Engineer: The binder covers a largely helical surface of YciE, a ferritin-related protein from Alphaproteobacteria.

The target sequence is MADAQHTSLIITGLKNAHAMENQALSIMKPQVSRIENYPEVARRLEQHIAETESQIARLEDLLDSFDTDHSTLKDMALSVAGSVAAMGHTIAADEILKNSFANFAFEHFEIAAYKSMLVLSELGGYREVTAVLQTNLKEEQAMAQWLDENLRDVTLRFASLKESGQTAKV

The starting 70-residue minibinder is QRKVTLEDVMKEMKKYMDLQKELEDMKKSGDDDDKSIFKQVKKIMKQGKRLMKKMLKFAGLDKLAESFDQ

Analyst: Every structure and outcome here is computed, with no experiment behind it. Each mutant is compared with the parent sequence, meaning the best design so far, and swaps are always in the binder.

Engineer: In F38S/M55F, Phe38 starts against target Gln5, His6, Leu9 and Leu120, and Met55 against target Ala105, Phe106 and Phe109. Would this mutant outcompete the parent sequence?

Analyst: No, it is predicted to lose, and it has no reliable pose. Serine probably leaves the ring's space unfilled, though the two swaps aren't separated.

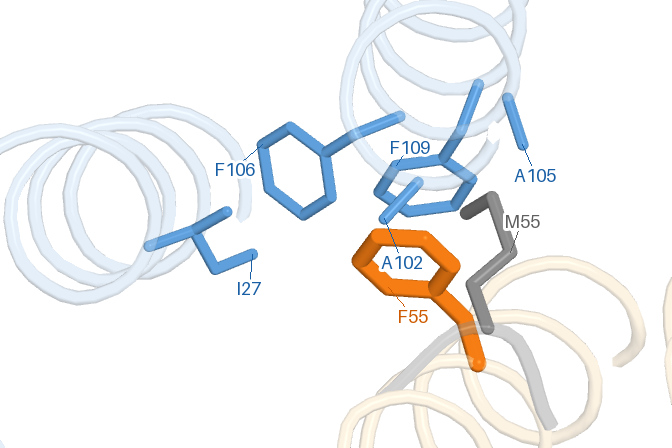
M55F, with the old side chain gray, the new one orange, and target residues including Ala105, Phe106 and Phe109 blue. Dashes in these pictures mark polar contacts in a single prediction; the discussion ignores those that don't recur across predictions.

Engineer: Gly60, in the binder's second helix, grazes target Met87. Does G60Q make the binder stick better?

Analyst: No, predicted binding stays roughly where it was, so glycine remains. The mutant's placement is uncertain, leaving glutamine's contacts unknown.

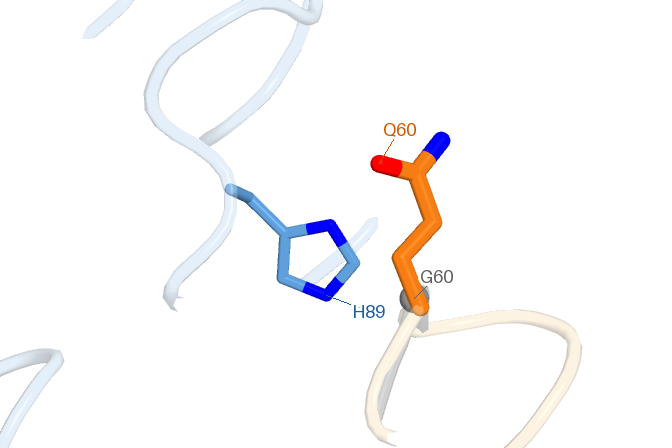
G60Q near target His89, with the mutant laid onto the earlier pose.

Engineer: Binder Phe58 only brushes target Lys98 and Phe101. Is F58M predicted to be the better binder?

Analyst: No, predicted worse, with no dependable pose. Such light contacts don't explain the loss.

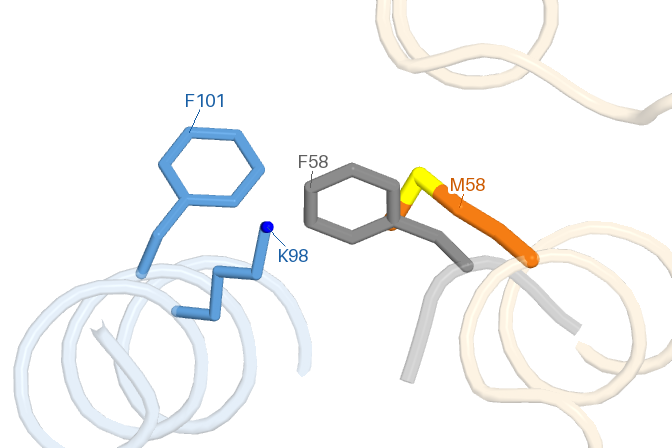
F58M beside target Lys98 and Phe101.

Engineer: L23F/A59G changes Leu23, which rests on target Ser116 and Val119, and Ala59, which just reaches target Ala102. Would it outcompete the parent sequence?

Analyst: No, it is expected to lose. Its position is unresolved. The ring may crowd the site, or glycine may loosen the second helix.

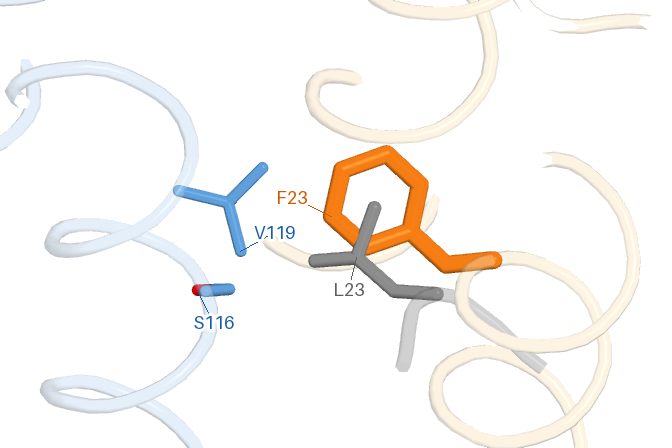
L23F beside target Ser116 and Val119.

Engineer: Gln20, in the binder's first helix, lies against target Ala112. Does Q20V improve the grip?

Analyst: Yes, it improves predicted binding and joins the parent sequence. Valine keeps the Ala112 contact, although binder Tyr16 loses its hydrogen bond to the backbone of target Phe109. A compact nonpolar side chain probably suits alanine's methyl group better than an amide does.

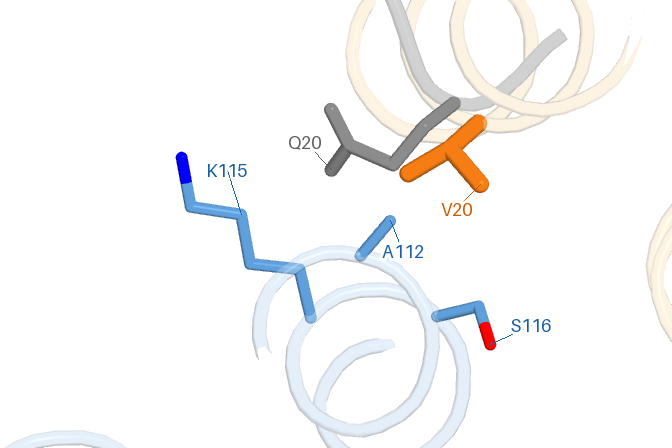
Q20V among target Ala112, Lys115 and Ser116.

Engineer: In G48V/L64H, Gly48 skims target Phe109 and Leu64 leans on target Gln23. Is this predicted to bind better?

Analyst: No, predicted far worse, without a trustworthy pose. Valine may not fit where glycine sits, but the histidine could also be responsible.

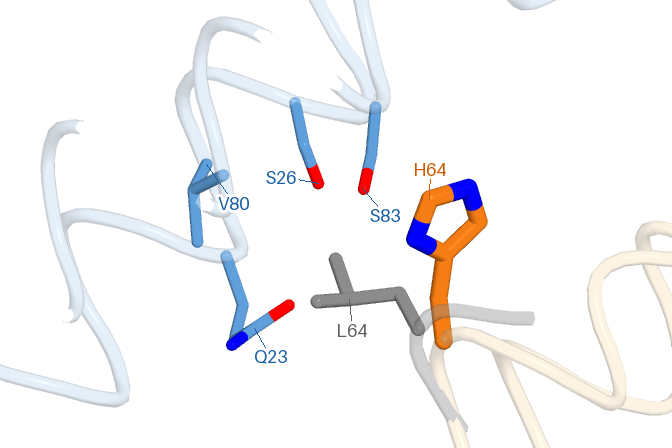
L64H laid onto the earlier pose, near target Gln23, Ser26, Val80 and Ser83.

Engineer: Binder Leu61 touches target Ser26 and Met87. Would L61K outcompete the parent sequence?

Analyst: No, the prediction has it losing, with no clear placement. A charged amine is plausibly a poor partner for the greasy methionine side chain.

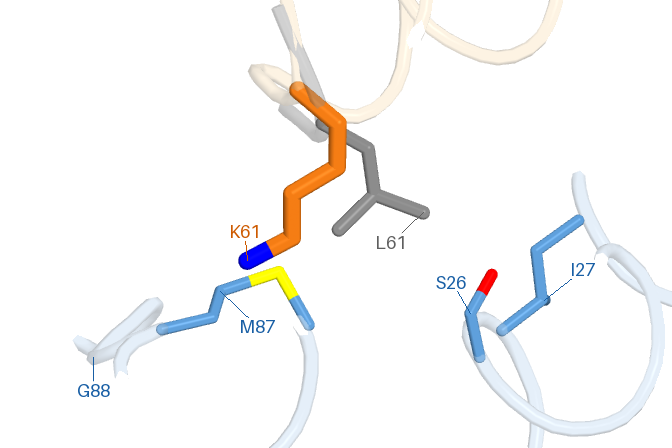
L61K laid onto the earlier pose, near target Ser26, Ile27 and Met87.

Engineer: Binder Phe38 now sits against target His6, Leu9 and Leu120. Does F38Y make it stick better?

Analyst: No, it makes predicted binding worse, and the pose is uncertain. Burying a hydroxyl is costly unless it finds a partner, which it may fail to do in this sequence.

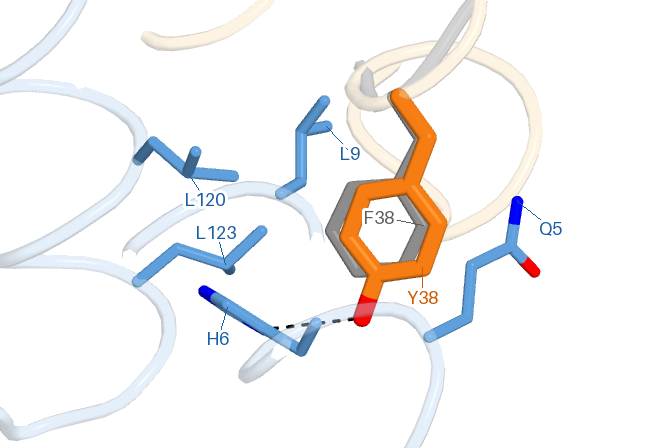
F38Y among target Gln5, His6, Leu9 and Leu120.

Engineer: For L6V/Y16W, Leu6 touches target Phe101, while Tyr16 lies on target Phe109 and Ala112 and hydrogen-bonds to the Ala113 backbone. Is this mutant predicted to be better?

Analyst: No, predicted far worse, with no settled pose. Tryptophan adds bulk and lacks tyrosine's hydroxyl, while valine has less reach than leucine. Either might hurt.

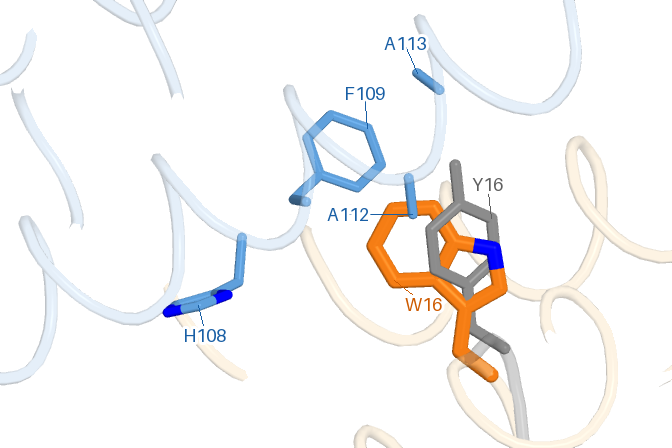
Y16W beside target His108, Phe109, Ala112 and Ala113.

Engineer: Binder Lys27 contacts target Val119 and forms a salt bridge with target Glu122. Would K27L outcompete the parent sequence?

Analyst: No, it is predicted to lose heavily, and it can't be placed reliably. A purely nonpolar side chain may be ill suited beside the charged glutamate.

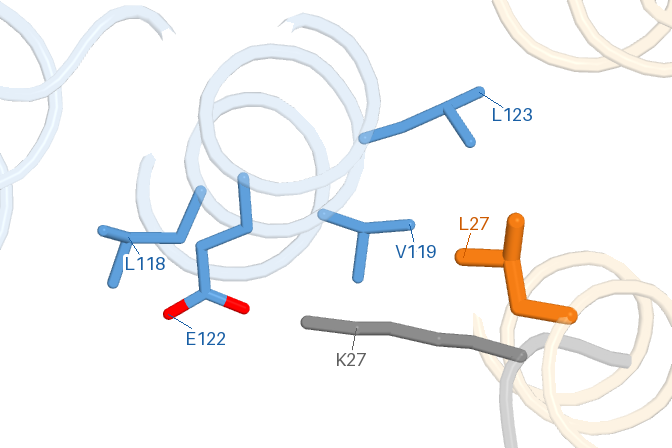
K27L near target Val119, Glu122 and Leu123.

Engineer: V20N/K63S replaces Val20, against target Ala112, and Lys63, which has no lasting target contact. Does it help the binder stick?

Analyst: No, computed binding worsens, and no firm pose emerges. That fits a preference for nonpolar over amide side chains at position 20, though K63S may contribute.

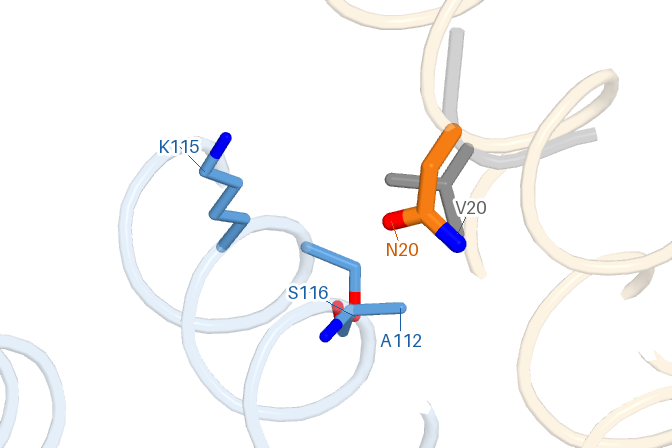
V20N among target Ala112, Lys115 and Ser116.

Engineer: K27H/F38Y changes the lysine beside target Val119 and Glu122, and the phenylalanine on target His6, Leu9 and Leu120. Is it predicted to be the better binder?

Analyst: Yes, predicted better, and both swaps carry forward. His27 touches target Val119 and Leu123 without the salt bridge. Tyr38 keeps the ring's contacts, adds target Gln5 and hydrogen-bonds to His6. Binder Glu24 gains target Lys115 and binder Phe58 gains target Ala102, while binder Val41 moves from target Leu9 to Leu120 and binder Met10 leaves target Phe101. Since F38Y alone loses, either histidine outweighs its cost or the two cooperate.

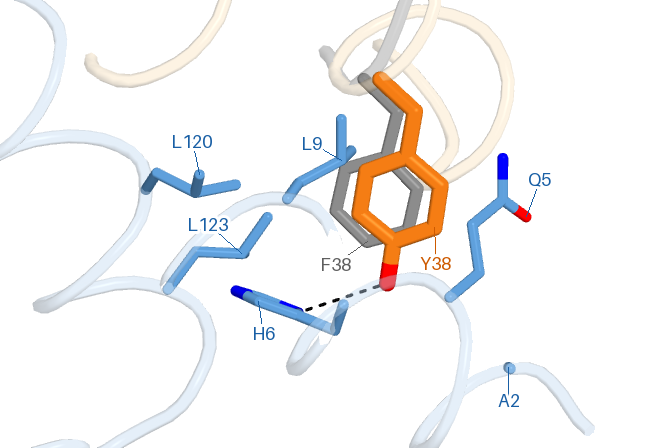
F38Y surrounded by target Ala2, Gln5, His6, Leu9 and Leu120.

Engineer: H27V/L61F replaces His27, on target Val119 and Leu123, and Leu61, now on target Ile27 and Met87. Would it outcompete the parent sequence?

Analyst: No, it is expected to lose by a wide margin. Val27 keeps only Val119, and Phe61 trades target Met87 for Val84. Binder Val20, Glu24 and Met52 lose target Ser116, Lys115 and Gln23 respectively, suggesting that both helices sit less snugly.

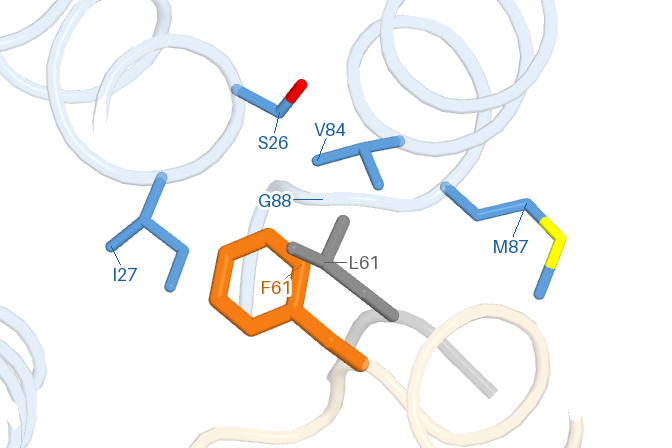
L61F near target Ile27, Val84 and Met87.

Engineer: In M13F/Y38M, Met13 nestles against target Ala105, His108 and Phe109, and Tyr38 bonds to target His6 amid Gln5, Leu9 and Leu120. Does this mutant stick better?

Analyst: No, predicted binding is far worse. Phe13 misses Phe109, and Met38 touches only His6, with no hydrogen bond. Binder Met17 and Asp34 gain contacts, but binder Val20, Glu24 and His27 lose some. Both replacements seem to fit less well, so neither takes sole blame.

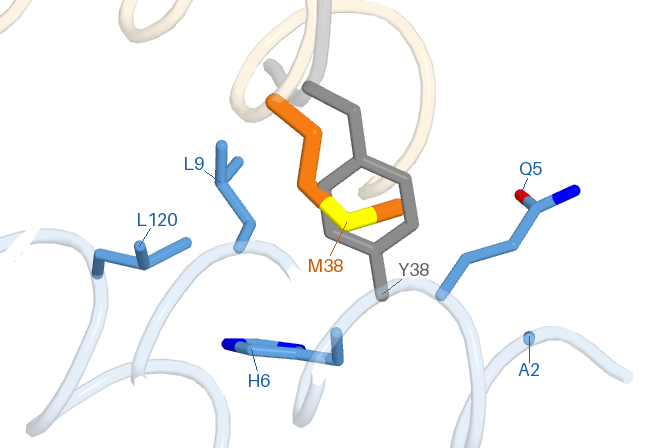
Y38M among target Gln5, His6, Leu9 and Leu120.

Engineer: M55F/S67Q changes Met55, on target Ala105, Phe106 and Phe109, and Ser67, which has no regular partner on the target. Is it predicted to be better?

Analyst: Yes, predicted better, and it becomes the parent sequence. Phe55 keeps the same neighbours and Gln67 stays free, although binder His27 leaves target Leu123 and binder Leu56 and Leu61 leave target Ile27. Packing among aromatic rings is a plausible reason, and would point to F38S in the earlier loss, but M55F isn't isolated.

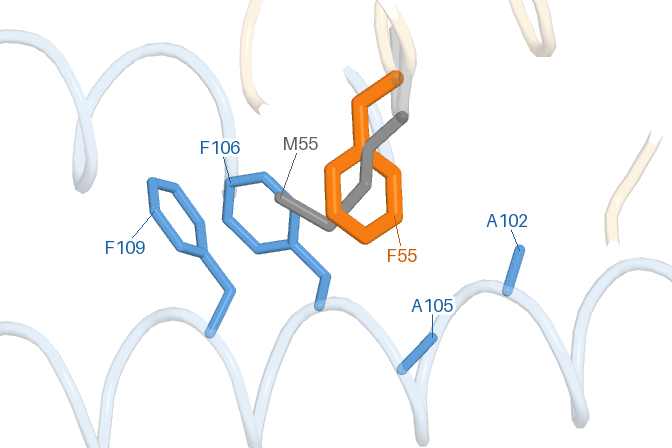
M55F beside target Ala102, Ala105, Phe106 and Phe109.

Engineer: For H27L/K63D, His27 rests on target Val119 and Lys63 grazes target Ala86. Would this outcompete the parent sequence?

Analyst: No, it is predicted to fall far behind, with no credible pose. That echoes K27L and suggests leucine is unsuitable there, though aspartate may add to the damage.

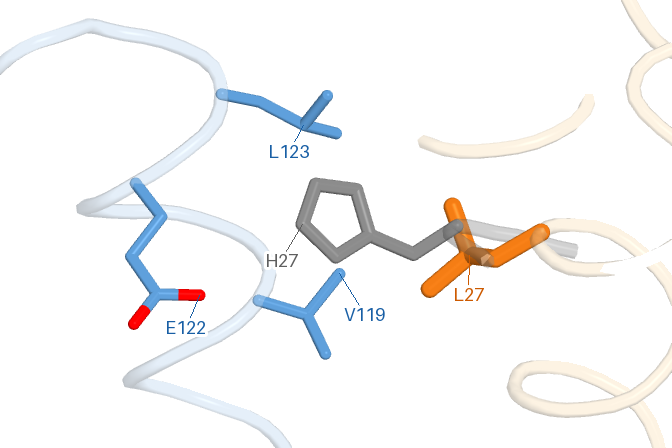
H27L near target Val119, Glu122 and Leu123.

Engineer: L23M/V41L alters Leu23, against target Ser116 and Val119, and Val41, against target Leu120. Does it strengthen the hold?

Analyst: No, modelled binding is far worse. The pose shifts, putting Met23 on target Phe101 and Ala102, and Leu41 on target Ala102 and Phe106. Binder Tyr16, Lys42 and Met45 lose target Ala113, Leu9 and Thr12 respectively. The original site may lack room for longer side chains, even hydrophobic ones.

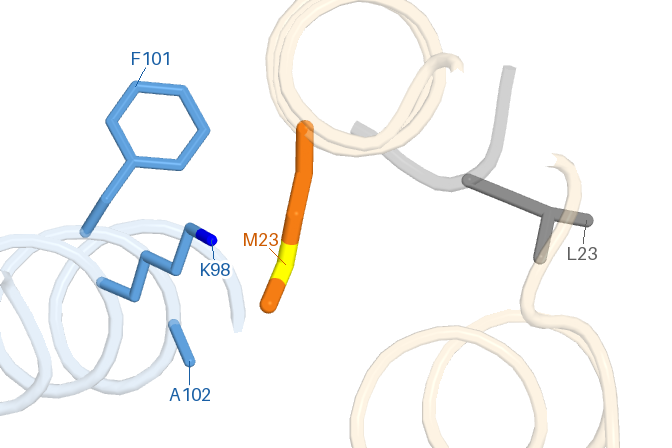
L23M near target Lys98, Phe101 and Ala102, with the old binder laid onto the new pose.

Engineer: Binder Tyr38 still covers target Gln5, His6, Leu9 and Leu120, hydrogen-bonding to His6. Is Y38T predicted to be the better binder?

Analyst: No, predicted far worse. Threonine reaches only Gln5 and Leu9, and binder Phe55 loses target Phe109. Binder Tyr16 regains its backbone bond to target Ala113, and binder His27 and Asp32 meet target Leu123, but these gains apparently cannot replace the ring's bulk and reach.

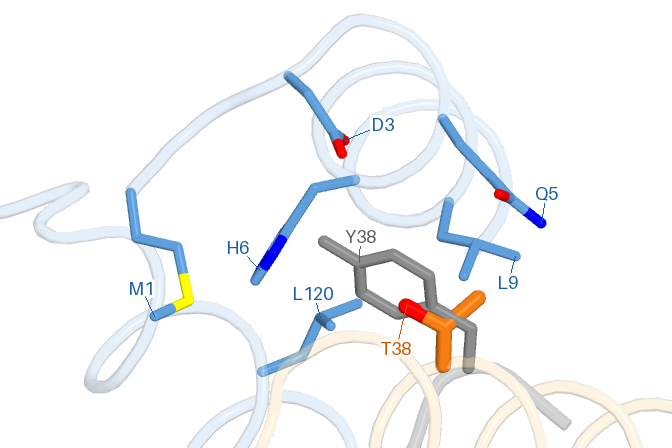
Y38T among target Gln5, His6, Leu9 and Leu120.

Engineer: Binder Met13 lies against target Ala105, His108 and Phe109. Would M13L outcompete the parent sequence?

Analyst: Yes, the prediction is that it would, so the swap is kept. Leucine holds the same contacts, and binder Val20 adds target Lys115. Being less flexible than methionine, leucine may give up less freedom on settling into the site.

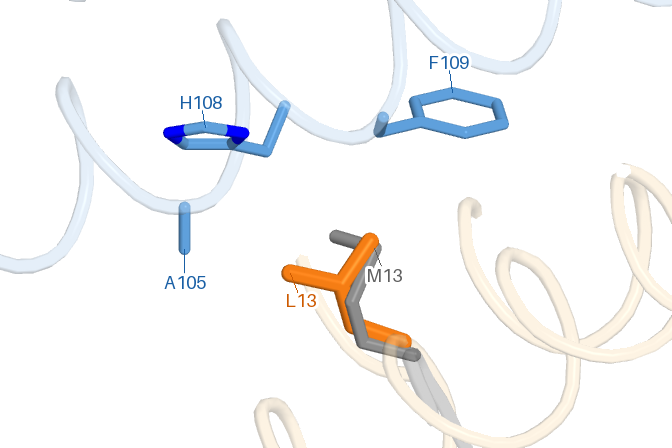
M13L beside target Ala105, His108 and Phe109.

Engineer: Which design is best overall?

Analyst: The one carrying M13L/Q20V/K27H/F38Y/M55F/S67Q. It is predicted to bind far better than the start, with a confidently modelled interface.

Its sequence is QRKVTLEDVMKELKKYMDLVKELEDMHKSGDDDDKSIYKQVKKIMKQGKRLMKKFLKFAGLDKLAEQFDQ

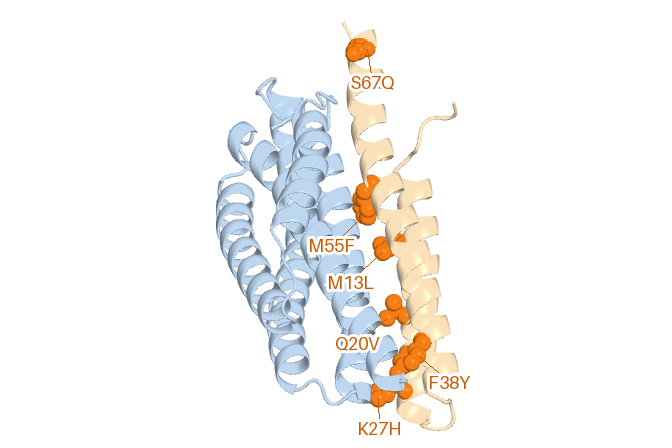
The whole final complex, with the target pale blue, the binder pale orange and the side chains that differ from the start as orange spheres.

Engineer: What does this target want from a binder?

Analyst: The predictions favor closely fitted, mostly nonpolar cover around target Ala105, Phe109 and Ala112. The binder supplies it with leucine at 13, tyrosine at 16, compact valine at 20 and phenylalanine at 55. The evidence is cleanest for Leu13 and Val20, which each improve the prediction alone.

Further along, they favor keeping binder Leu23 and Val41 against target Val119 and Leu120. Position 38 needs an aromatic ring by target His6 and Leu9, and tyrosine comes out ahead there only alongside binder His27. At position 27, the salt bridge appears dispensable, but some polarity seems useful.

The predictions disfavor leucine or valine at 27, an amide at 20, methionine at 58, lysine at 61 and losing the ring at 38. Bulkier or longer side chains at 13, 16, 23, 41 and 48 also fare poorly, though that evidence comes entirely from paired swaps.